Researcher: What is the target, and where does the binder sit on it?

Modeller: It is a DUF4032 domain-containing protein from Spirochaetia, possibly just one domain. The site spans helices and a loop, mixing aromatic and aliphatic side chains with several acidic ones. Structures and outcomes here are all computed, with nothing measured in a lab.

Researcher: The target sequence is: MQNNDLHKKESIEFLIKNTDMFLDADYEKLASQIEGHRYFLGKNLQMPITWDEAVYSWMSNLYEPISQVMETWTTQMSFPGKRKADLFFEVCDHLYYLSVAKQSEVNAYDAVLDYNAQYGKTLGRILAKLMSFNHAA

The starting design, a 64-residue minibinder, is: DDDDDDDDDDDSAEALLIRRKKAFLRLVRKILNSDNLSSEEKERQIARFMRTFRKIIRLFRKKR

Structure prediction before any mutation:
């Protein structure tokens, strides 16, 4: 382990302790997600981005909005039994995919709804149909 | 050289908070100075950063 990785380790352990979503086993995925965000943020702003800045931006632009939408009853019904961290990482990857496909920013709410529609389990689809039936009747 | 600062206790928590505050302030400046963002986008982004900053400060205000 390189000596300069100690600051990264401290930052990721803070996220594990204070978000109630990630476990120690998620360390490598968290590191990879934040580094990916650092890269894209630097490209978008055309400025160098430090690790600490990337962590902060990742919390503000990815963790907070995605976790808020994941707490909705529609999302919870769409992915019963799935680990919160696994769903979070899958949504982050899907948000990136949608942003590239649309060549524009995609907000977290729309990314989660699209992910639910494509990959959600039958419970989420049954709920959507029930809501549609109530409206149409 | 006769500074008797106890870095062991203060450095662990205080240093992390200072790093977080520096990162927040530098990121806000980069957003404000960006030519790639509209004024509306800058305002939304800064509001997001402010909410996250307040949450971080609250976690560090858990007492002594």
């Amino acid at each position: 382990m390189q000596n300069n990785d100690l600051h990264k380790k401290e930052s990721i352990e803070f996220l594990i302790k204070n978000t109630d979503m990630f476990l120690d086993a998620d360390y490598e995925k968290l590191a990879s997600q934040i580094e990916g965000h650092r890269y894209f943020l630097g490209k978008n702003l055309q400025m160098p981005i430090t690790w600490d800045e990337a962590v902060y931006s990742w919390m503000s632009n990815l963790y907070e909005p995605i976790s808020q939408v994941m707490e909705t009853w529609t999302t919870q019904m769409s992915f019963p039994g799935k680990r919160k961290a696994d769903l979070f990482f899958e949504v982050c990857d899907h948000l990136y995919y949608l942003s590239v496909a649309k060549q524009s920013e995609v907000n977290a709410y729309d990314a989660v709804l699209d992910y639910n529609a494509q990959y959600g389990k039958t419970l989420g689809r049954i709920l959507a149909k029930l809501m549609s039936f109530n409206h149409a009747a | 050289d006769d500074d008797d600062d106890d870095d062991d206790d203060d450095d662990s928590a205080e240093a992390l908070l200072i790093r977080r505050k520096k990162a927040f302030l530098r990121l806000v400046r980069k957003i404000l100075n960006s030519d790639n963002l509209s004024s509306e986008e800058k305002e939304r982004q800064i509001a997001r950063f402010m909410r996250t900053f307040r949450k971080i400060i609250r976690l560090f205000r858990k007492k002594r």

Does the variant with p.Lys30Phe and p.Thr52Asn sacrifice binding strength?

Modeller: Yes, predicted strength falls sharply. In the starting design, our baseline, binder Lys30 in helix 1 forms a salt bridge with target Glu53 and a hydrogen bond to the target's Pro48 backbone. Phenylalanine can do neither. Binder Thr52 in helix 2 rests against target Tyr56 and Met59 and hydrogen-bonds to Ser60. The variant has no reliable placement, and neither change can be blamed alone.

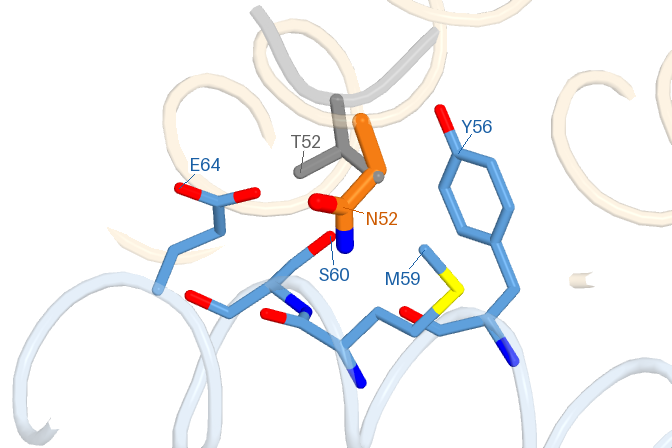
The p.Thr52Asn change is overlaid on the baseline pose, with the old side chain gray, the new one orange, and target Tyr56, Met59, Ser60 and Glu64 blue. These views use one predicted model apiece and draw its polar contacts as dashes; only those that persist from model to model count as bonds in the text.

Researcher: Is p.Ile31Tyr a good or bad idea for binding?

Modeller: Bad; predicted binding drops steeply. Binder Ile31 in helix 1 makes a hydrophobic contact with target Leu45. Tyrosine may be too bulky or polar there, though its contacts cannot be read from so uncertain a complex.

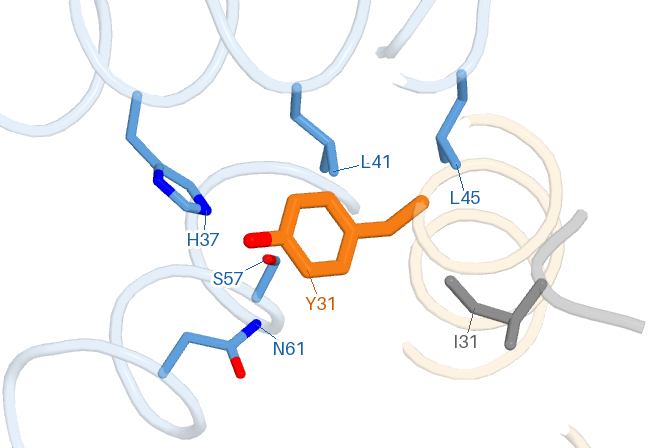
The p.Ile31Tyr change is overlaid on the baseline pose near target Leu41, Leu45 and Ser57.

Researcher: Does p.Ser34Met reduce binding to the target?

Modeller: Yes, a large reduction is predicted. Ser34, in the binder's loop, only grazes target Leu45 and Met47. Methionine might seem suited to those greasy neighbours, yet no dependable binding arrangement emerges. Perhaps a long side chain does not fit.

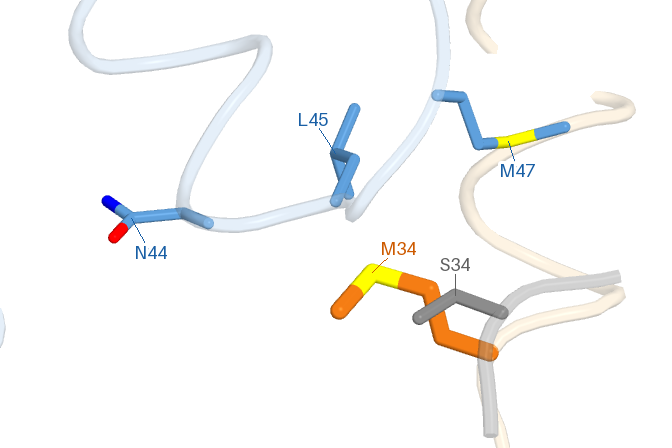
The p.Ser34Met change is shown with target Asn44, Leu45 and Met47.

Researcher: What is the effect of p.Phe49Lys with p.Thr52Val?

Modeller: Negative, and strongly so in the prediction. Binder Phe49 in helix 2 lies against target Tyr56 and Ser60. Lysine replaces that ring with a charge, while valine removes the hydroxyl that binder Thr52 offers target Ser60. Either could explain why the variant cannot be placed with confidence.

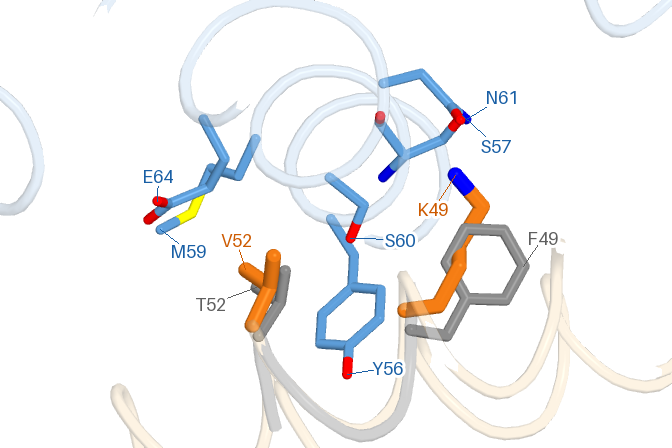
The p.Phe49Lys and p.Thr52Val changes are overlaid on the baseline pose near target Tyr56 and Ser60.

Researcher: How does p.Lys55Arg compare with the baseline?

Modeller: It probably matches it in predicted binding. Binder Lys55 in helix 2 forms a salt bridge with target Glu64, and arginine keeps both charge and pairing. Binder Leu59 also gains contact with target Phe14, without evident benefit. The change is not carried forward.

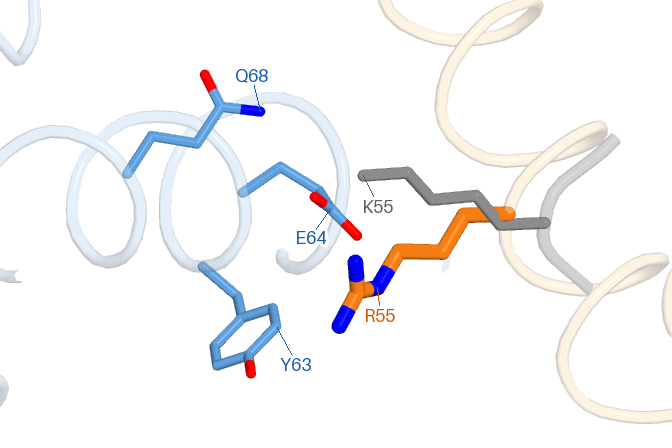
The p.Lys55Arg change is shown with target Tyr63, Glu64 and Gln68.

Researcher: Is binding preserved with p.Phe53Arg and p.Leu59Ile?

Modeller: No, it is predicted to be much reduced, with the binder's position left uncertain. Both sit in helix 2. Binder Phe53 hydrogen-bonds through its backbone to target Tyr56, and binder Leu59 brushes target Phe14 and Asn18. Arginine could keep a backbone bond, so the contacts explain little. Losing the ring or adding a beta-branched residue might disturb the binder's fold.

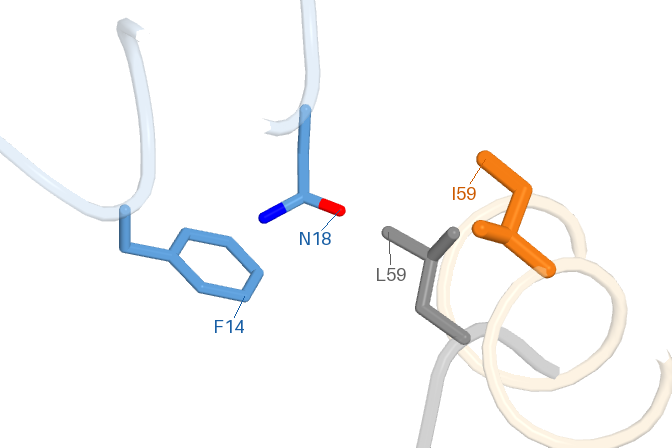
The p.Leu59Ile change is overlaid on the baseline pose beside target Phe14 and Asn18.

Researcher: Does p.Phe49Tyr sacrifice binding strength?

Modeller: Yes, predicted strength is lower, and the docking becomes unreliable. The change adds only a hydroxyl to the binder ring that meets target Tyr56 and Ser60. That spot may lack the room or the hydrogen-bond partner a hydroxyl needs.

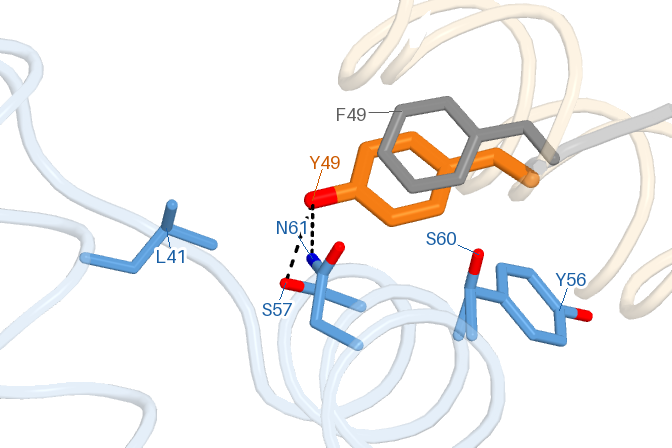
The p.Phe49Tyr change is shown with target Leu41, Tyr56, Ser57 and Ser60.

Researcher: What about p.Arg19Lys with p.Lys30Trp: good idea or bad?

Modeller: Bad; expected affinity falls a long way, and no trustworthy complex emerges. Binder Arg19 in helix 1 forms salt bridges with target Glu10 and Asp52, which lysine may struggle to span. Tryptophan removes the charge that binder Lys30 presents to target Glu53. Both variants with a ring at binder position 30 fare badly, but neither isolates it.

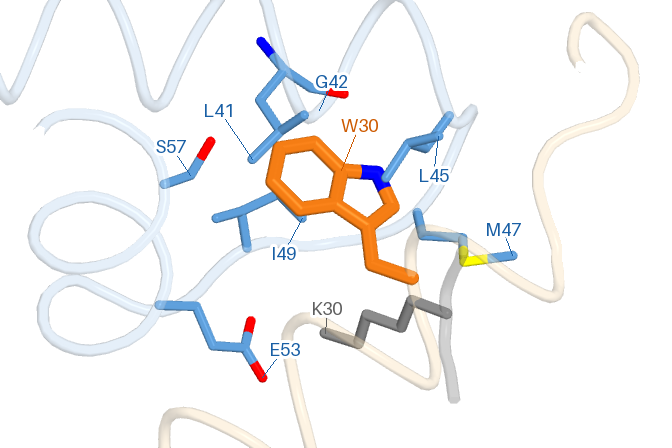
The p.Lys30Trp change is overlaid on the baseline pose near target Met47, Ile49 and Glu53.

Researcher: Does p.Ile31Glu reduce binding?

Modeller: Yes, modelled binding is far weaker. The new contacts are unclear, but glutamate puts a charge where binder Ile31 meets target Leu45. Together with the tyrosine result, this suggests that the position prefers a modestly sized nonpolar side chain.

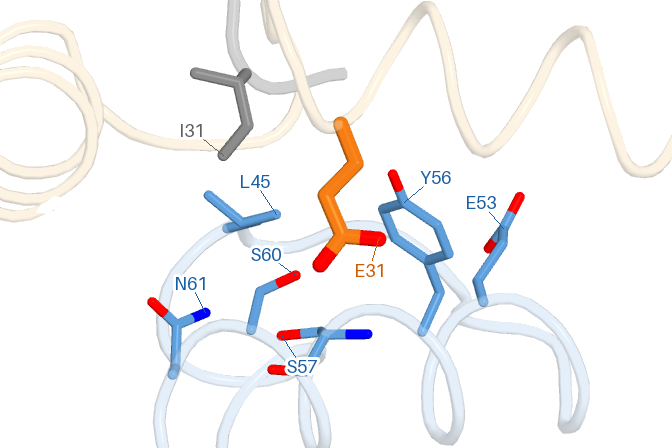
The p.Ile31Glu change is overlaid on the baseline pose near target Leu45, Glu53 and Ser57.

Researcher: What does p.Ile56Leu do for binding?

Modeller: Positive, with a large predicted gain. Binder Ile56 in helix 2 touches target Tyr56 and Met59, whereas leucine touches target Tyr56 and Phe14. Binder Phe49 also gains contact with target Ser57, and binder Leu59 with target Phe14. Leucine branches farther from the backbone and generally suits helices better, which may help seat this helix against the aromatic patch. This variant becomes the baseline.

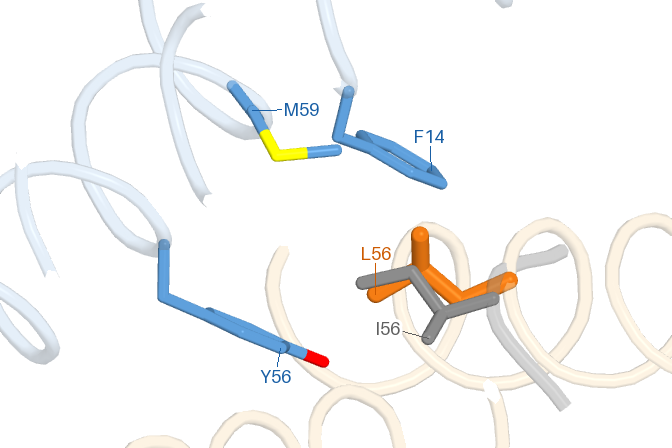
The p.Ile56Leu change is shown with target Phe14, Tyr56 and Met59.

Researcher: How does p.Leu17Phe with p.Ser34Thr compare with that baseline?

Modeller: It probably outperforms it in predicted binding. Binder position 17 in helix 1 has no persistent target contact before or after. In the loop, where serine only skimmed the target, binder Thr34 presses against target Leu45 and hydrogen-bonds to its backbone. Threonine adds a methyl while staying short and keeping a hydroxyl, which may explain the contrast with methionine, though neither change is isolated here. Target Glu64 also gains a hydrogen bond from binder Thr52 and loses packing with binder Lys55. Both changes join the baseline.

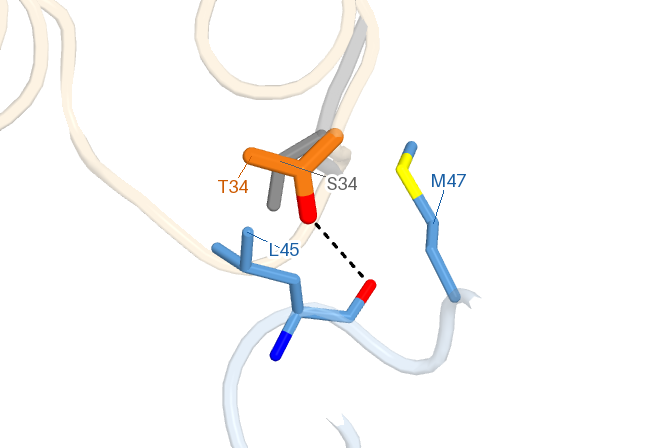
The p.Ser34Thr change is shown with target Leu45 and Met47.

Researcher: Is binding preserved in the p.Thr52Gln variant?

Modeller: No, computed binding is greatly reduced. Binder Thr52 hydrogen-bonds to target Ser60 and Glu64. The longer glutamine lies against target Tyr56, Met59 and Ser60 but makes neither bond. Farther away, binder Ala23 loses target Tyr56, and target Leu45 loses its bond from binder Thr34 and its contact with binder Leu37. That suggests a shift across the interface.

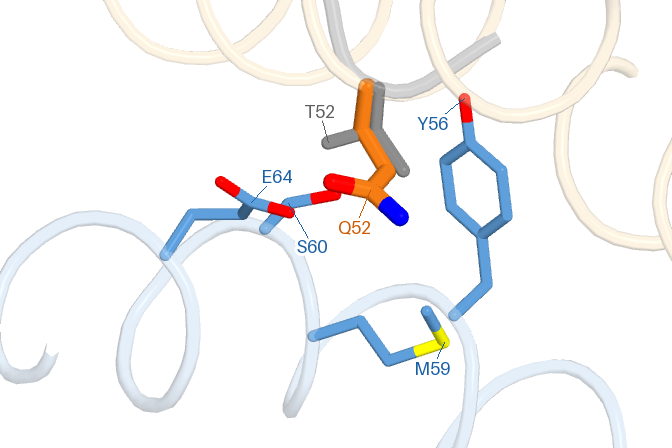
The p.Thr52Gln change is shown with target Tyr56, Met59, Ser60 and Glu64.

Researcher: Does p.Arg48Lys sacrifice binding strength?

Modeller: Yes, the predicted loss is large, and the binder has no convincing placement. Binder Arg48 in helix 2 hydrogen-bonds to target Asn61 in the starting design, but in this baseline it makes only glancing contact with target Ser60 and Asn61. Lysine keeps the charge, and the contacts do not explain the result.

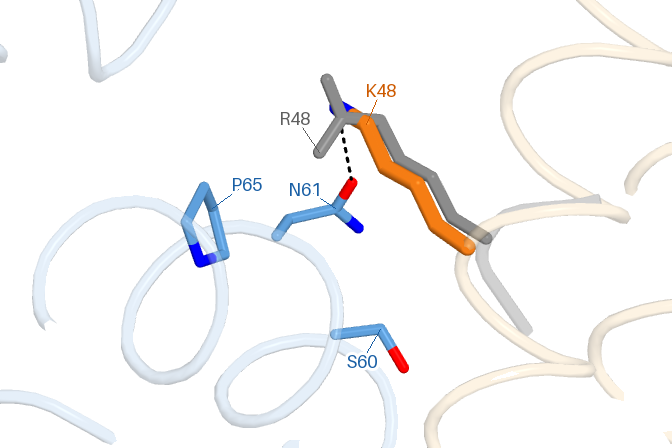
The p.Arg48Lys change is shown with target Ser60, Asn61 and Pro65.

Researcher: Is p.Leu59Met a good or bad idea?

Modeller: Neither, really; predicted binding holds steady. Methionine settles against target Phe14 and Asn18, which binder Leu59 hardly reaches in this baseline, while binder Arg26 loses its packing with target Glu53. Gain and loss may cancel. The baseline stays.

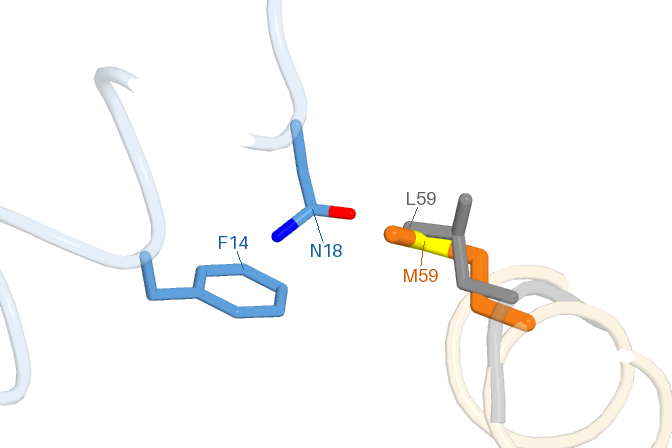
The p.Leu59Met change is shown with target Phe14 and Asn18.

Researcher: Does p.Phe24Tyr reduce binding?

Modeller: No, modelled binding holds. Either ring at this helix 1 position rests on target Tyr56, so the hydroxyl seems tolerated here, unlike at binder position 49. The change is not kept.

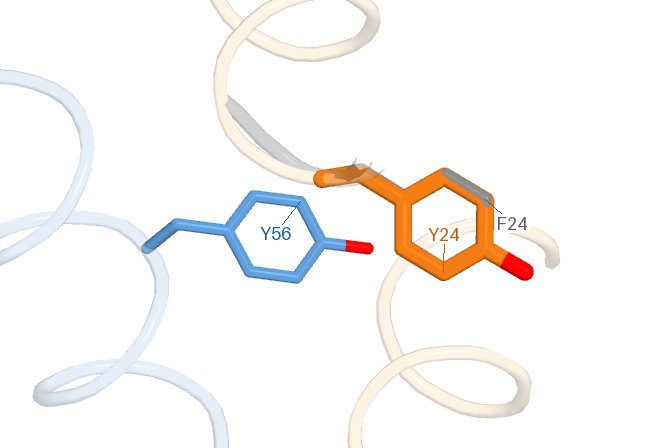
The p.Phe24Tyr change is shown with target Tyr56.

Researcher: What is the effect of p.Arg19Glu?

Modeller: Negative, by a wide predicted margin. Binder Arg19 pairs with target Glu10 and Asp52 and hydrogen-bonds to target Ser11 and the His7 backbone. Glutamate loses these and puts a negative charge near target Asp52, probably causing repulsion. Binder Thr52 gains packing with target Ser60 but loses its bond to target Glu64, and binder Ala23 loses target Tyr56.

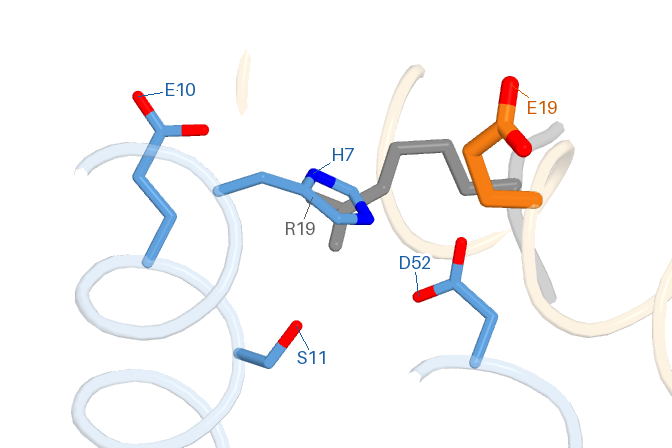
The p.Arg19Glu change is shown with target His7, Glu10, Ser11 and Asp52.

Researcher: Which design is best overall?

Modeller: The one carrying p.Leu17Phe, p.Ser34Thr and p.Ile56Leu. It is predicted to bind far better than the start, with a confidently modelled interface.

Its sequence is: DDDDDDDDDDDSAEALFIRRKKAFLRLVRKILNTDNLSSEEKERQIARFMRTFRKLIRLFRKKR

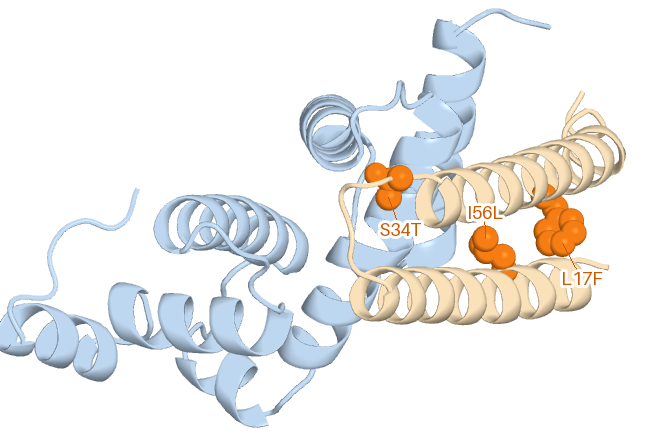
The whole final complex is shown with the target pale blue, the binder pale orange and the side chains that differ from the start as orange spheres.

Researcher: What does this target want from a binder?

Modeller: The predictions favor a largely nonpolar surround for target Tyr56, supplied by binder Ala23, Phe24, Leu27, Phe49 and Leu56. Leucine over isoleucine at binder position 56 is the clearest single gain. Target Leu45 anchors another patch, met by binder Ile31, Leu37 and the short, hydroxyl-bearing Thr34, whose benefit cannot be separated from that of binder Phe17.

Around these patches, they favor positive charges facing the target's acids: binder Arg19 at target Glu10 and Asp52, and binder Lys30 at target Glu53. They also favor threonine at binder position 52, bonding to target Ser60 and Glu64, and arginine at binder position 48, for unclear reasons.

On the binder, they argue against an acid at 19, tyrosine or glutamate at 31, methionine at 34, tyrosine at 49 and glutamine at 52. Similar side chains appear tolerated at 24, 55 and 59, but bring no predicted gain.